User: The target is UBX domain-containing protein 4-like, from Forsythia ovata, possibly a single domain of it.

Target sequence: MPKDEQAKDSKFLESNMKSIADKLEKFISTVMETRLKDPKTDESDKECLQQCQEVYKSALEAIQKSLEDVSSSDFFKANVDVSAFSTNIDICDECFNEMTDPEFQKFDDWARGVASDCLDKIVNYSNTYLI

Starting binder sequence: FREILKRMLAKLQGDLADLEAQLFAAENAPDAGSPDGKETIRVLKLEITRTIAHIDTVEFMLQ

The two are predicted to dock like this:
């Protein structure tokens, strides 16, 4: 029954996209900002955080767009926007792996996993042109 | 940081080339017109779209 399953999958996507957006906003404004402002933070860690704060803000914008896409049943756009989100997360993976504190990599890994789960659902409803 | 992005871009461009080769093979396979063949082609086109989005994102960050 595609109608019931699509409605359930849309609720799954919306719930997870809202959760990512909320947690990501808080991670940027609290965890990343606090560590960036701490004078004890290693210069290498500061460089990673300075770059990745902007990257993570871009990820937040992408997931917010994907929420709008799902709400409009535009799964083709959602495919693009969640992919953009996932790329922004991946950009920070290497520098977060090198940071002194593992909490940044742990958040990054969690966000990547949720994006993967979302993309697995999106593939079922994304129409591509048969050419 | 730019080195990380350049390495990601190179990998993504290779991934795109691999996916395009897989799409070409799938479109020319004997079962391309079957339901399974059509589904394979659909998924490959979606993966290509995702990979292009990844490339665009990395290229934007490199500017």

All structures and outcomes here are computed rather than measured, so real binding may differ.

What happens with leucine in place of the binder's Ala53?

Model: Ala53, on the binder's second helix, grazes the target's Val80 and Ser83. The edit is predicted to be deleterious. The variant cannot be placed reliably on the target, perhaps because there is too little room here for leucine. The starting sequence remains the working design.

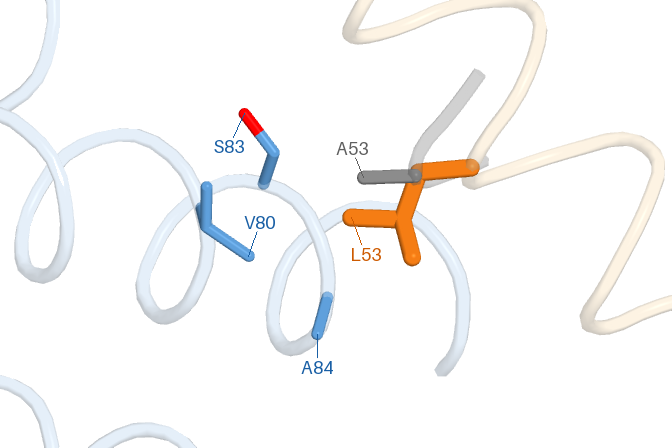
Leucine in place of Ala53 near target Val80, Ser83 and Ala84, with the old side chain gray, the new one orange and target residues blue. The close-ups each come from a single predicted structure, whose polar contacts are dashed; the text follows the consensus of the predictions, so the two can differ.

User: And asparagine in place of Lys45?

Model: Lys45, also on the second helix, rests against target Thr128. This edit is predicted to be neutral and is not kept. Asparagine finds no lasting partner, binder Arg42 loses its hydrogen bond to target Ser126, and binder Leu46 leaves target Ser126 and Thr128. Those contacts seem to matter little in this design.

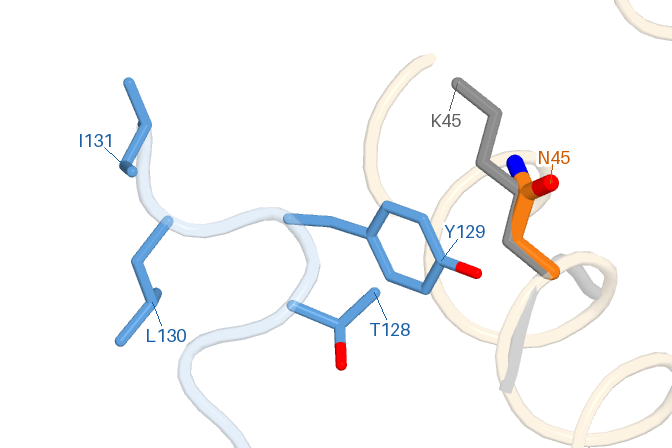
Asparagine in place of Lys45, beside target Thr128, Tyr129 and Leu130.

User: What about valine in place of Ile4?

Model: Ile4, on the first helix, lies against target Glu94. The predicted effect is neutral, and isoleucine stays. Valine only brushes target Ile91 and Glu94, while binder Ala53 settles onto target Val80. A slightly smaller nonpolar side chain appears to be tolerated.

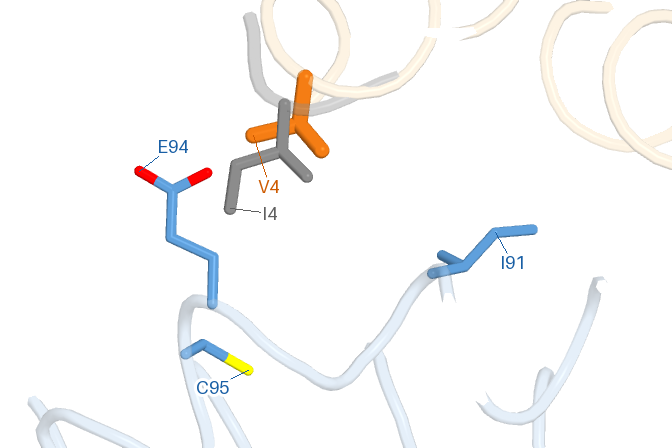
Valine in place of Ile4, with target Ile91, Glu94 and Cys95.

User: How does glutamate in place of Arg50 fare?

Model: From the middle of the second helix, Arg50 presses against target Asn79, Ser83 and Leu119, hydrogen bonding to Asn79 and the Leu119 backbone. The variant is a poorer predicted binder, with no well-defined position on the target. Glutamate is shorter and negatively charged, and probably cannot replace arginine as a hydrogen bond donor.

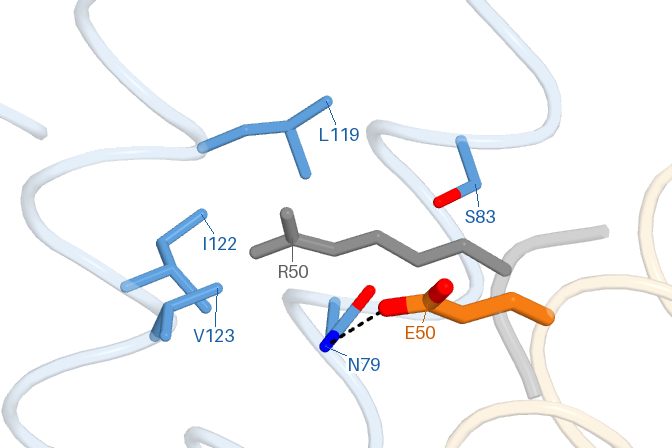
Glutamate in place of Arg50, among target Asn79, Ser83 and Leu119.

User: Suppose serine in place of Arg42 comes together with methionine in place of Leu46?

Model: Both sit on the second helix. Arg42 hydrogen bonds to the target backbone at Val123 and Ser126, and Leu46 touches target Asn79, Val123, Ser126 and Thr128. The pair is predicted to be deleterious and is dropped. No dependable complex emerges. Serine may fall short of the backbone, or methionine may fit badly, but this variant cannot separate the two.

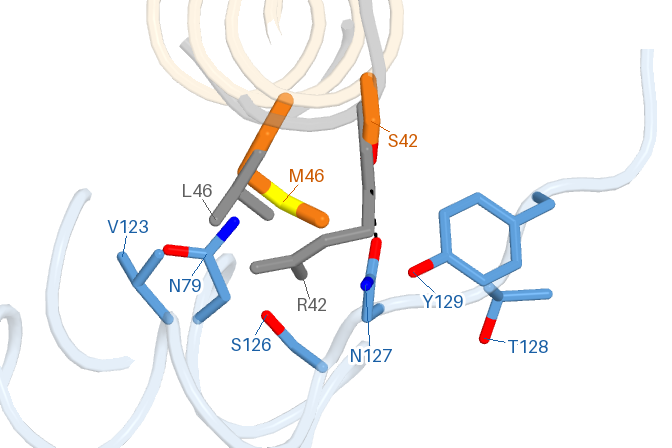
Serine in place of Arg42 and methionine in place of Leu46, near target Asn79, Val123, Ser126 and Thr128.

User: What does phenylalanine in place of Arg50 do?

Model: It removes the arginine that bonds to target Asn79 and the Leu119 backbone. The result is a poorer predicted binder whose placement is uncertain. The ring offers bulk without hydrogen bond donors, which suggests that filling the space is not enough.

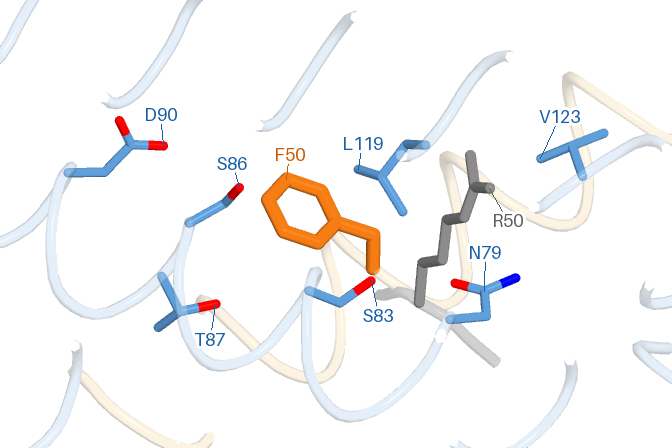
Phenylalanine in place of Arg50, with target Asn79, Ser83, Thr87 and Leu119.

User: And tyrosine in place of Thr57?

Model: Thr57, on the second helix, sits against target Thr87. Tyrosine is predicted to be deleterious, so threonine stays. The variant has no clear docking arrangement, possibly because a large ring crowds the closely facing helices.

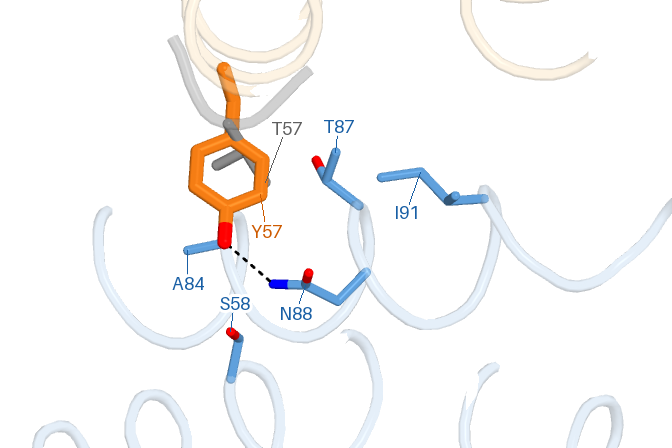
Tyrosine in place of Thr57, near target Ala84, Thr87 and Asn88.

User: How about lysine in place of Arg42?

Model: Arg42 donates hydrogen bonds to the target backbone at Val123 and Ser126. This variant is a poorer predicted binder, and its position on the target is unresolved. Lysine preserves the positive charge, so the site probably depends on the reach and shape of arginine's forked guanidinium group.

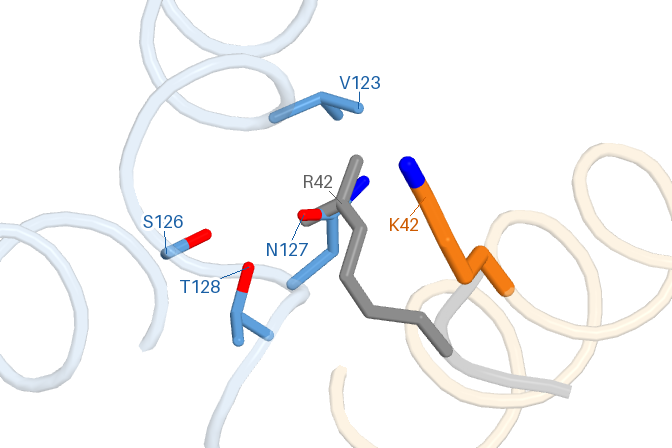
Lysine in place of Arg42, beside target Val123, Ser126 and Thr128.

User: And lysine in place of Arg50?

Model: The arginine spans target Asn79, Ser83 and Leu119. The edit is predicted to be deleterious, leaving the working design unchanged. No reliable bound structure results. Lysine's amine likely cannot bridge Asn79 and the Leu119 backbone as arginine does.

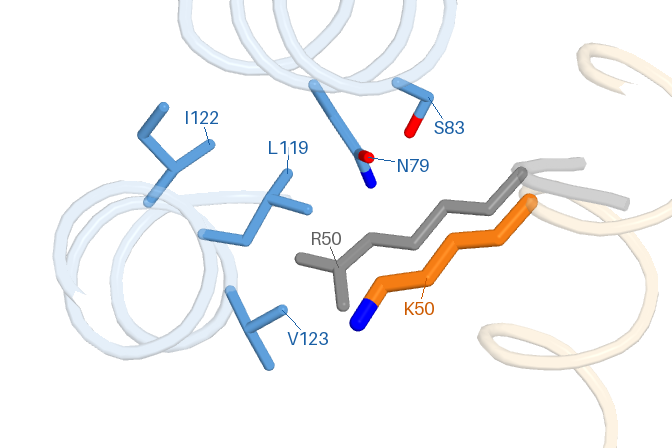
Lysine in place of Arg50, among target Asn79, Ser83 and Leu119.

User: What comes of serine in place of Met8?

Model: Met8, on the first helix, lies across target Asp90 and Ile91. Serine makes for a poorer predicted binder and is not kept. The fit becomes uncertain, plausibly because a small polar side chain cannot cover the nonpolar Ile91.

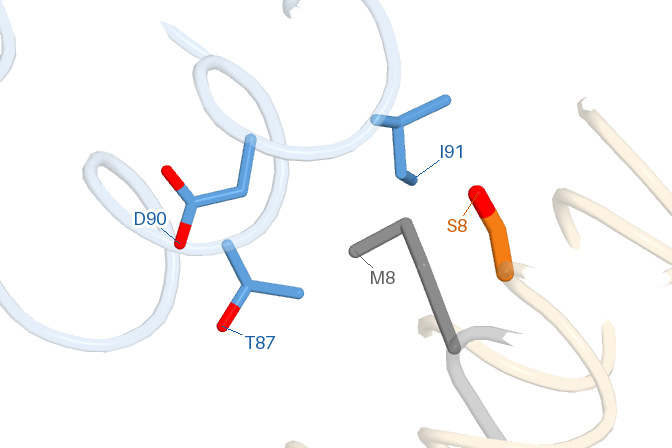
Serine in place of Met8, with target Thr87, Asp90 and Ile91.

User: What about valine in place of Leu46?

Model: Leu46 contacts target Asn79, Val123, Ser126 and Thr128. The edit is predicted to be strongly beneficial, and this variant becomes the working design. Valine still touches Val123 and Ser126, and its backbone hydrogen bonds to Asn79. Binder Ala53 also comes to rest on target Val80. The shorter side chain may let the second helix seat more snugly. The Ala53 contact alone is unlikely to explain the gain, since it also appears in the neutral variant with valine at position 4.

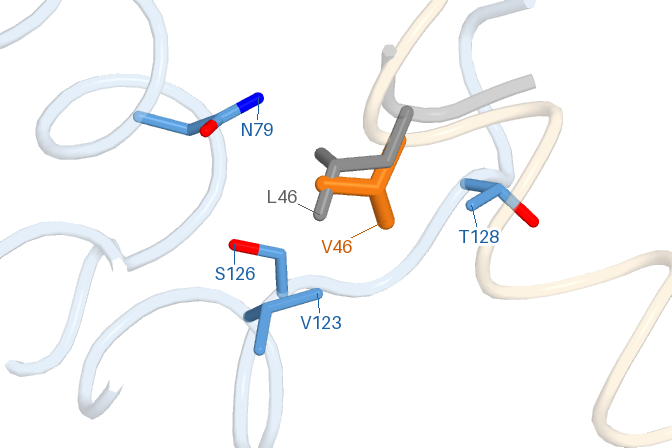
Valine in place of Leu46, near target Asn79, Val123, Ser126 and Thr128.

User: With Val46 in the binder, how does lysine in place of Arg50 fare?

Model: Arg50 still bonds to target Asn79 and the Leu119 backbone while touching Ser83. The variant is a far poorer predicted binder than the new working design, and again it cannot be positioned with confidence. Val46 apparently does not ease the need for arginine, which stays.

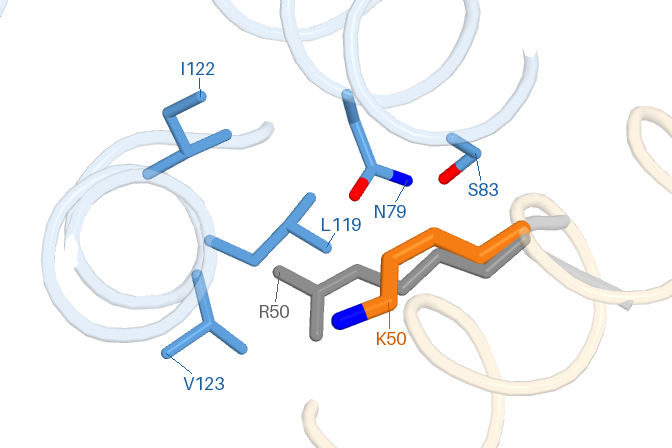
Lysine in place of Arg50, overlaid on the earlier design's pose, with target Asn79, Ser83 and Leu119.

User: And tyrosine in place of Phe1?

Model: Phe1, in the loop that begins the binder, nestles against target Gln51, Cys52, Val55 and Ile91. Tyrosine is predicted to be strongly deleterious and is not carried forward. No trustworthy arrangement is available to inspect, but the added hydroxyl may be costly to accommodate on this partly nonpolar patch.

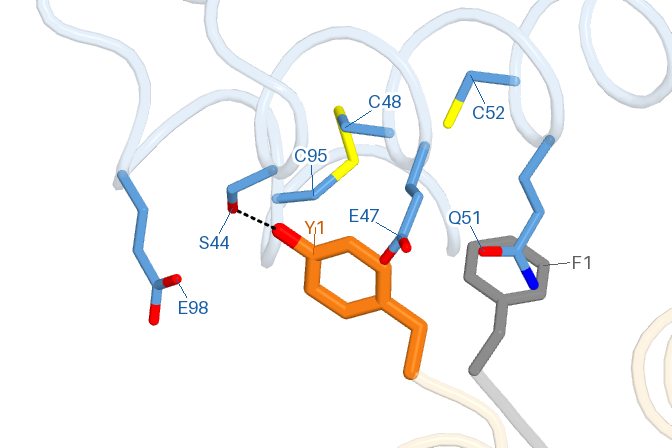
Tyrosine in place of Phe1, near target Cys48, Gln51, Cys52 and Cys95.

User: What does histidine in place of Met61 do?

Model: Met61, near the end of the second helix, touches target Val55. The variant is a far better predicted binder and takes over as the working design. Histidine keeps the Val55 contact, reaches target Ile91 and hydrogen bonds to target Asn88. Its ring probably suits this mixed surface by offering both a flat face for packing and nitrogens for hydrogen bonding.

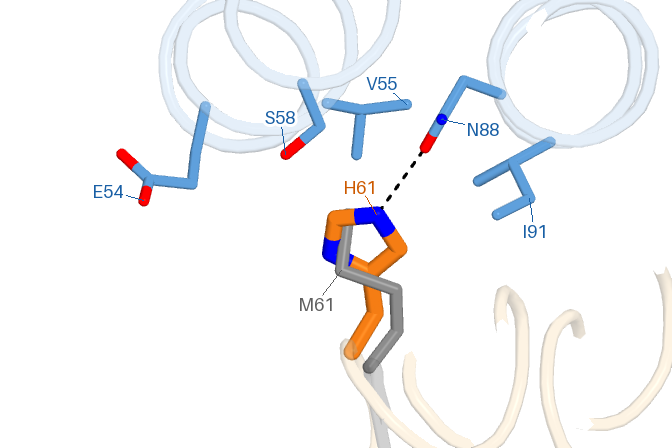
Histidine in place of Met61, with target Val55, Asn88 and Ile91.

User: How about isoleucine in place of Arg50?

Model: Arg50 continues to link target Asn79, Ser83 and Leu119. The predicted effect is strongly deleterious, so arginine remains. Isoleucine touches only Asn79, without hydrogen bonding. Binder Val46 gains target Phe76 but loses target Val123 and its bond to Asn79, and binder Arg42 loses its bond to the Val123 backbone. Arg50 thus seems to hold its neighbors in position as well as making its own contacts.

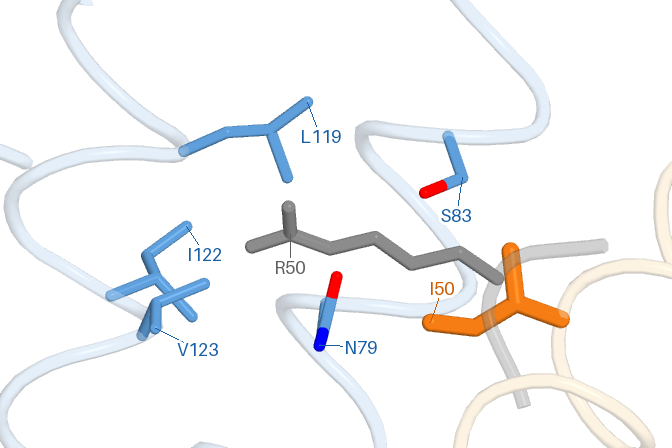
Isoleucine in place of Arg50, among target Asn79, Ser83, Leu119 and Val123.

User: What about methionine in place of Ile4, together with leucine in place of Val43?

Model: Ile4 leans on target Glu94, while Val43, on the second helix, has no consistent target partner. Together the edits are predicted to be beneficial, and both enter the working design. Met4 lies against target Ile91, and Leu43 skims target Val123. Meanwhile binder Phe1 loses target Val55, binder Met8 loses target Asp90, and the backbone bond from binder Val46 to target Asn79 disappears. Better nonpolar coverage may outweigh these losses, though neither edit can be credited alone.

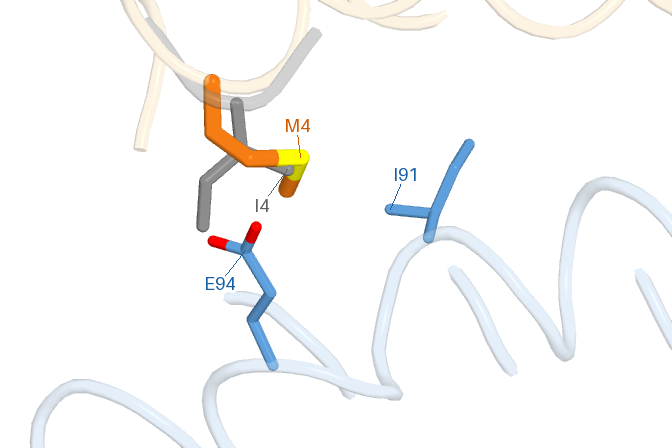
Methionine in place of Ile4, beside target Ile91 and Glu94.

User: In this working design, what happens with tyrosine in place of Phe1?

Model: Phe1 now touches target Gln51 and Ile91. The variant is a far poorer predicted binder, so phenylalanine stays. Tyrosine keeps the same partners, but binder Met4 shifts from target Ile91 to Glu94, which binder Met8 now touches too. Binder His61 gains a hydrogen bond to target Glu54. These contacts do not clearly explain so large a drop, though a poorly accommodated hydroxyl would fit both tyrosine variants at this position.

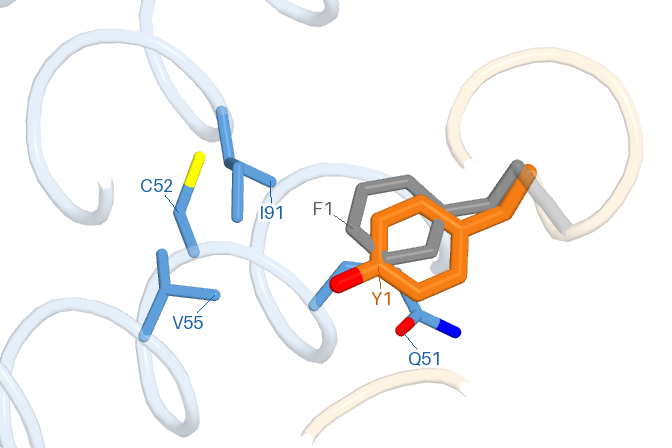
Tyrosine in place of Phe1, with target Gln51, Cys52, Val55 and Ile91.

User: Which design ranks best overall?

Model: The best is the working design, with this sequence: FREMLKRMLAKLQGDLADLEAQLFAAENAPDAGSPDGKETIRLLKVEITRTIAHIDTVEFHLQ

It carries methionine in place of Ile4, leucine in place of Val43, valine in place of Leu46 and histidine in place of Met61. It is a far better predicted binder than the start, and its interface is modelled with confidence.

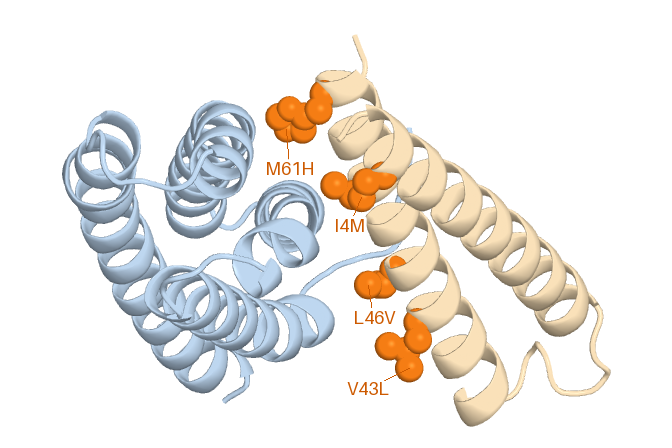
The whole final complex, with the target pale blue, the binder pale orange and side chains that differ from the start as orange spheres.

User: What does this target want from a binder?

Model: The predictions favor a second helix anchored by arginines. Binder Arg50 bridges target Asn79 and the Leu119 backbone, and binder Arg42 reaches the target backbone at Val123 and Ser126. Along the same face they favor compact side chains, with binder Val46, Ala53 and Thr57 against target Val123, Val80 and Thr87, respectively. At binder position 61 they prefer histidine, which combines packing with a hydrogen bond to target Asn88.

Around target Ile91, they favor a nonpolar cluster that includes the binder's Phe1 and Met8. Position 4 is more tolerant, and methionine's benefit there is seen only alongside Leu43. Binder Leu5, Thr49 and His54 contact target Ile91, Phe76 and the Ser83 and Thr87 pair, respectively, but no variant tests them. Binder Lys45 seems less important.

The predictions argue against replacing either arginine, even with lysine, against bulky side chains at binder positions 53 and 57, against a small polar residue at position 8, and against adding a hydroxyl to Phe1.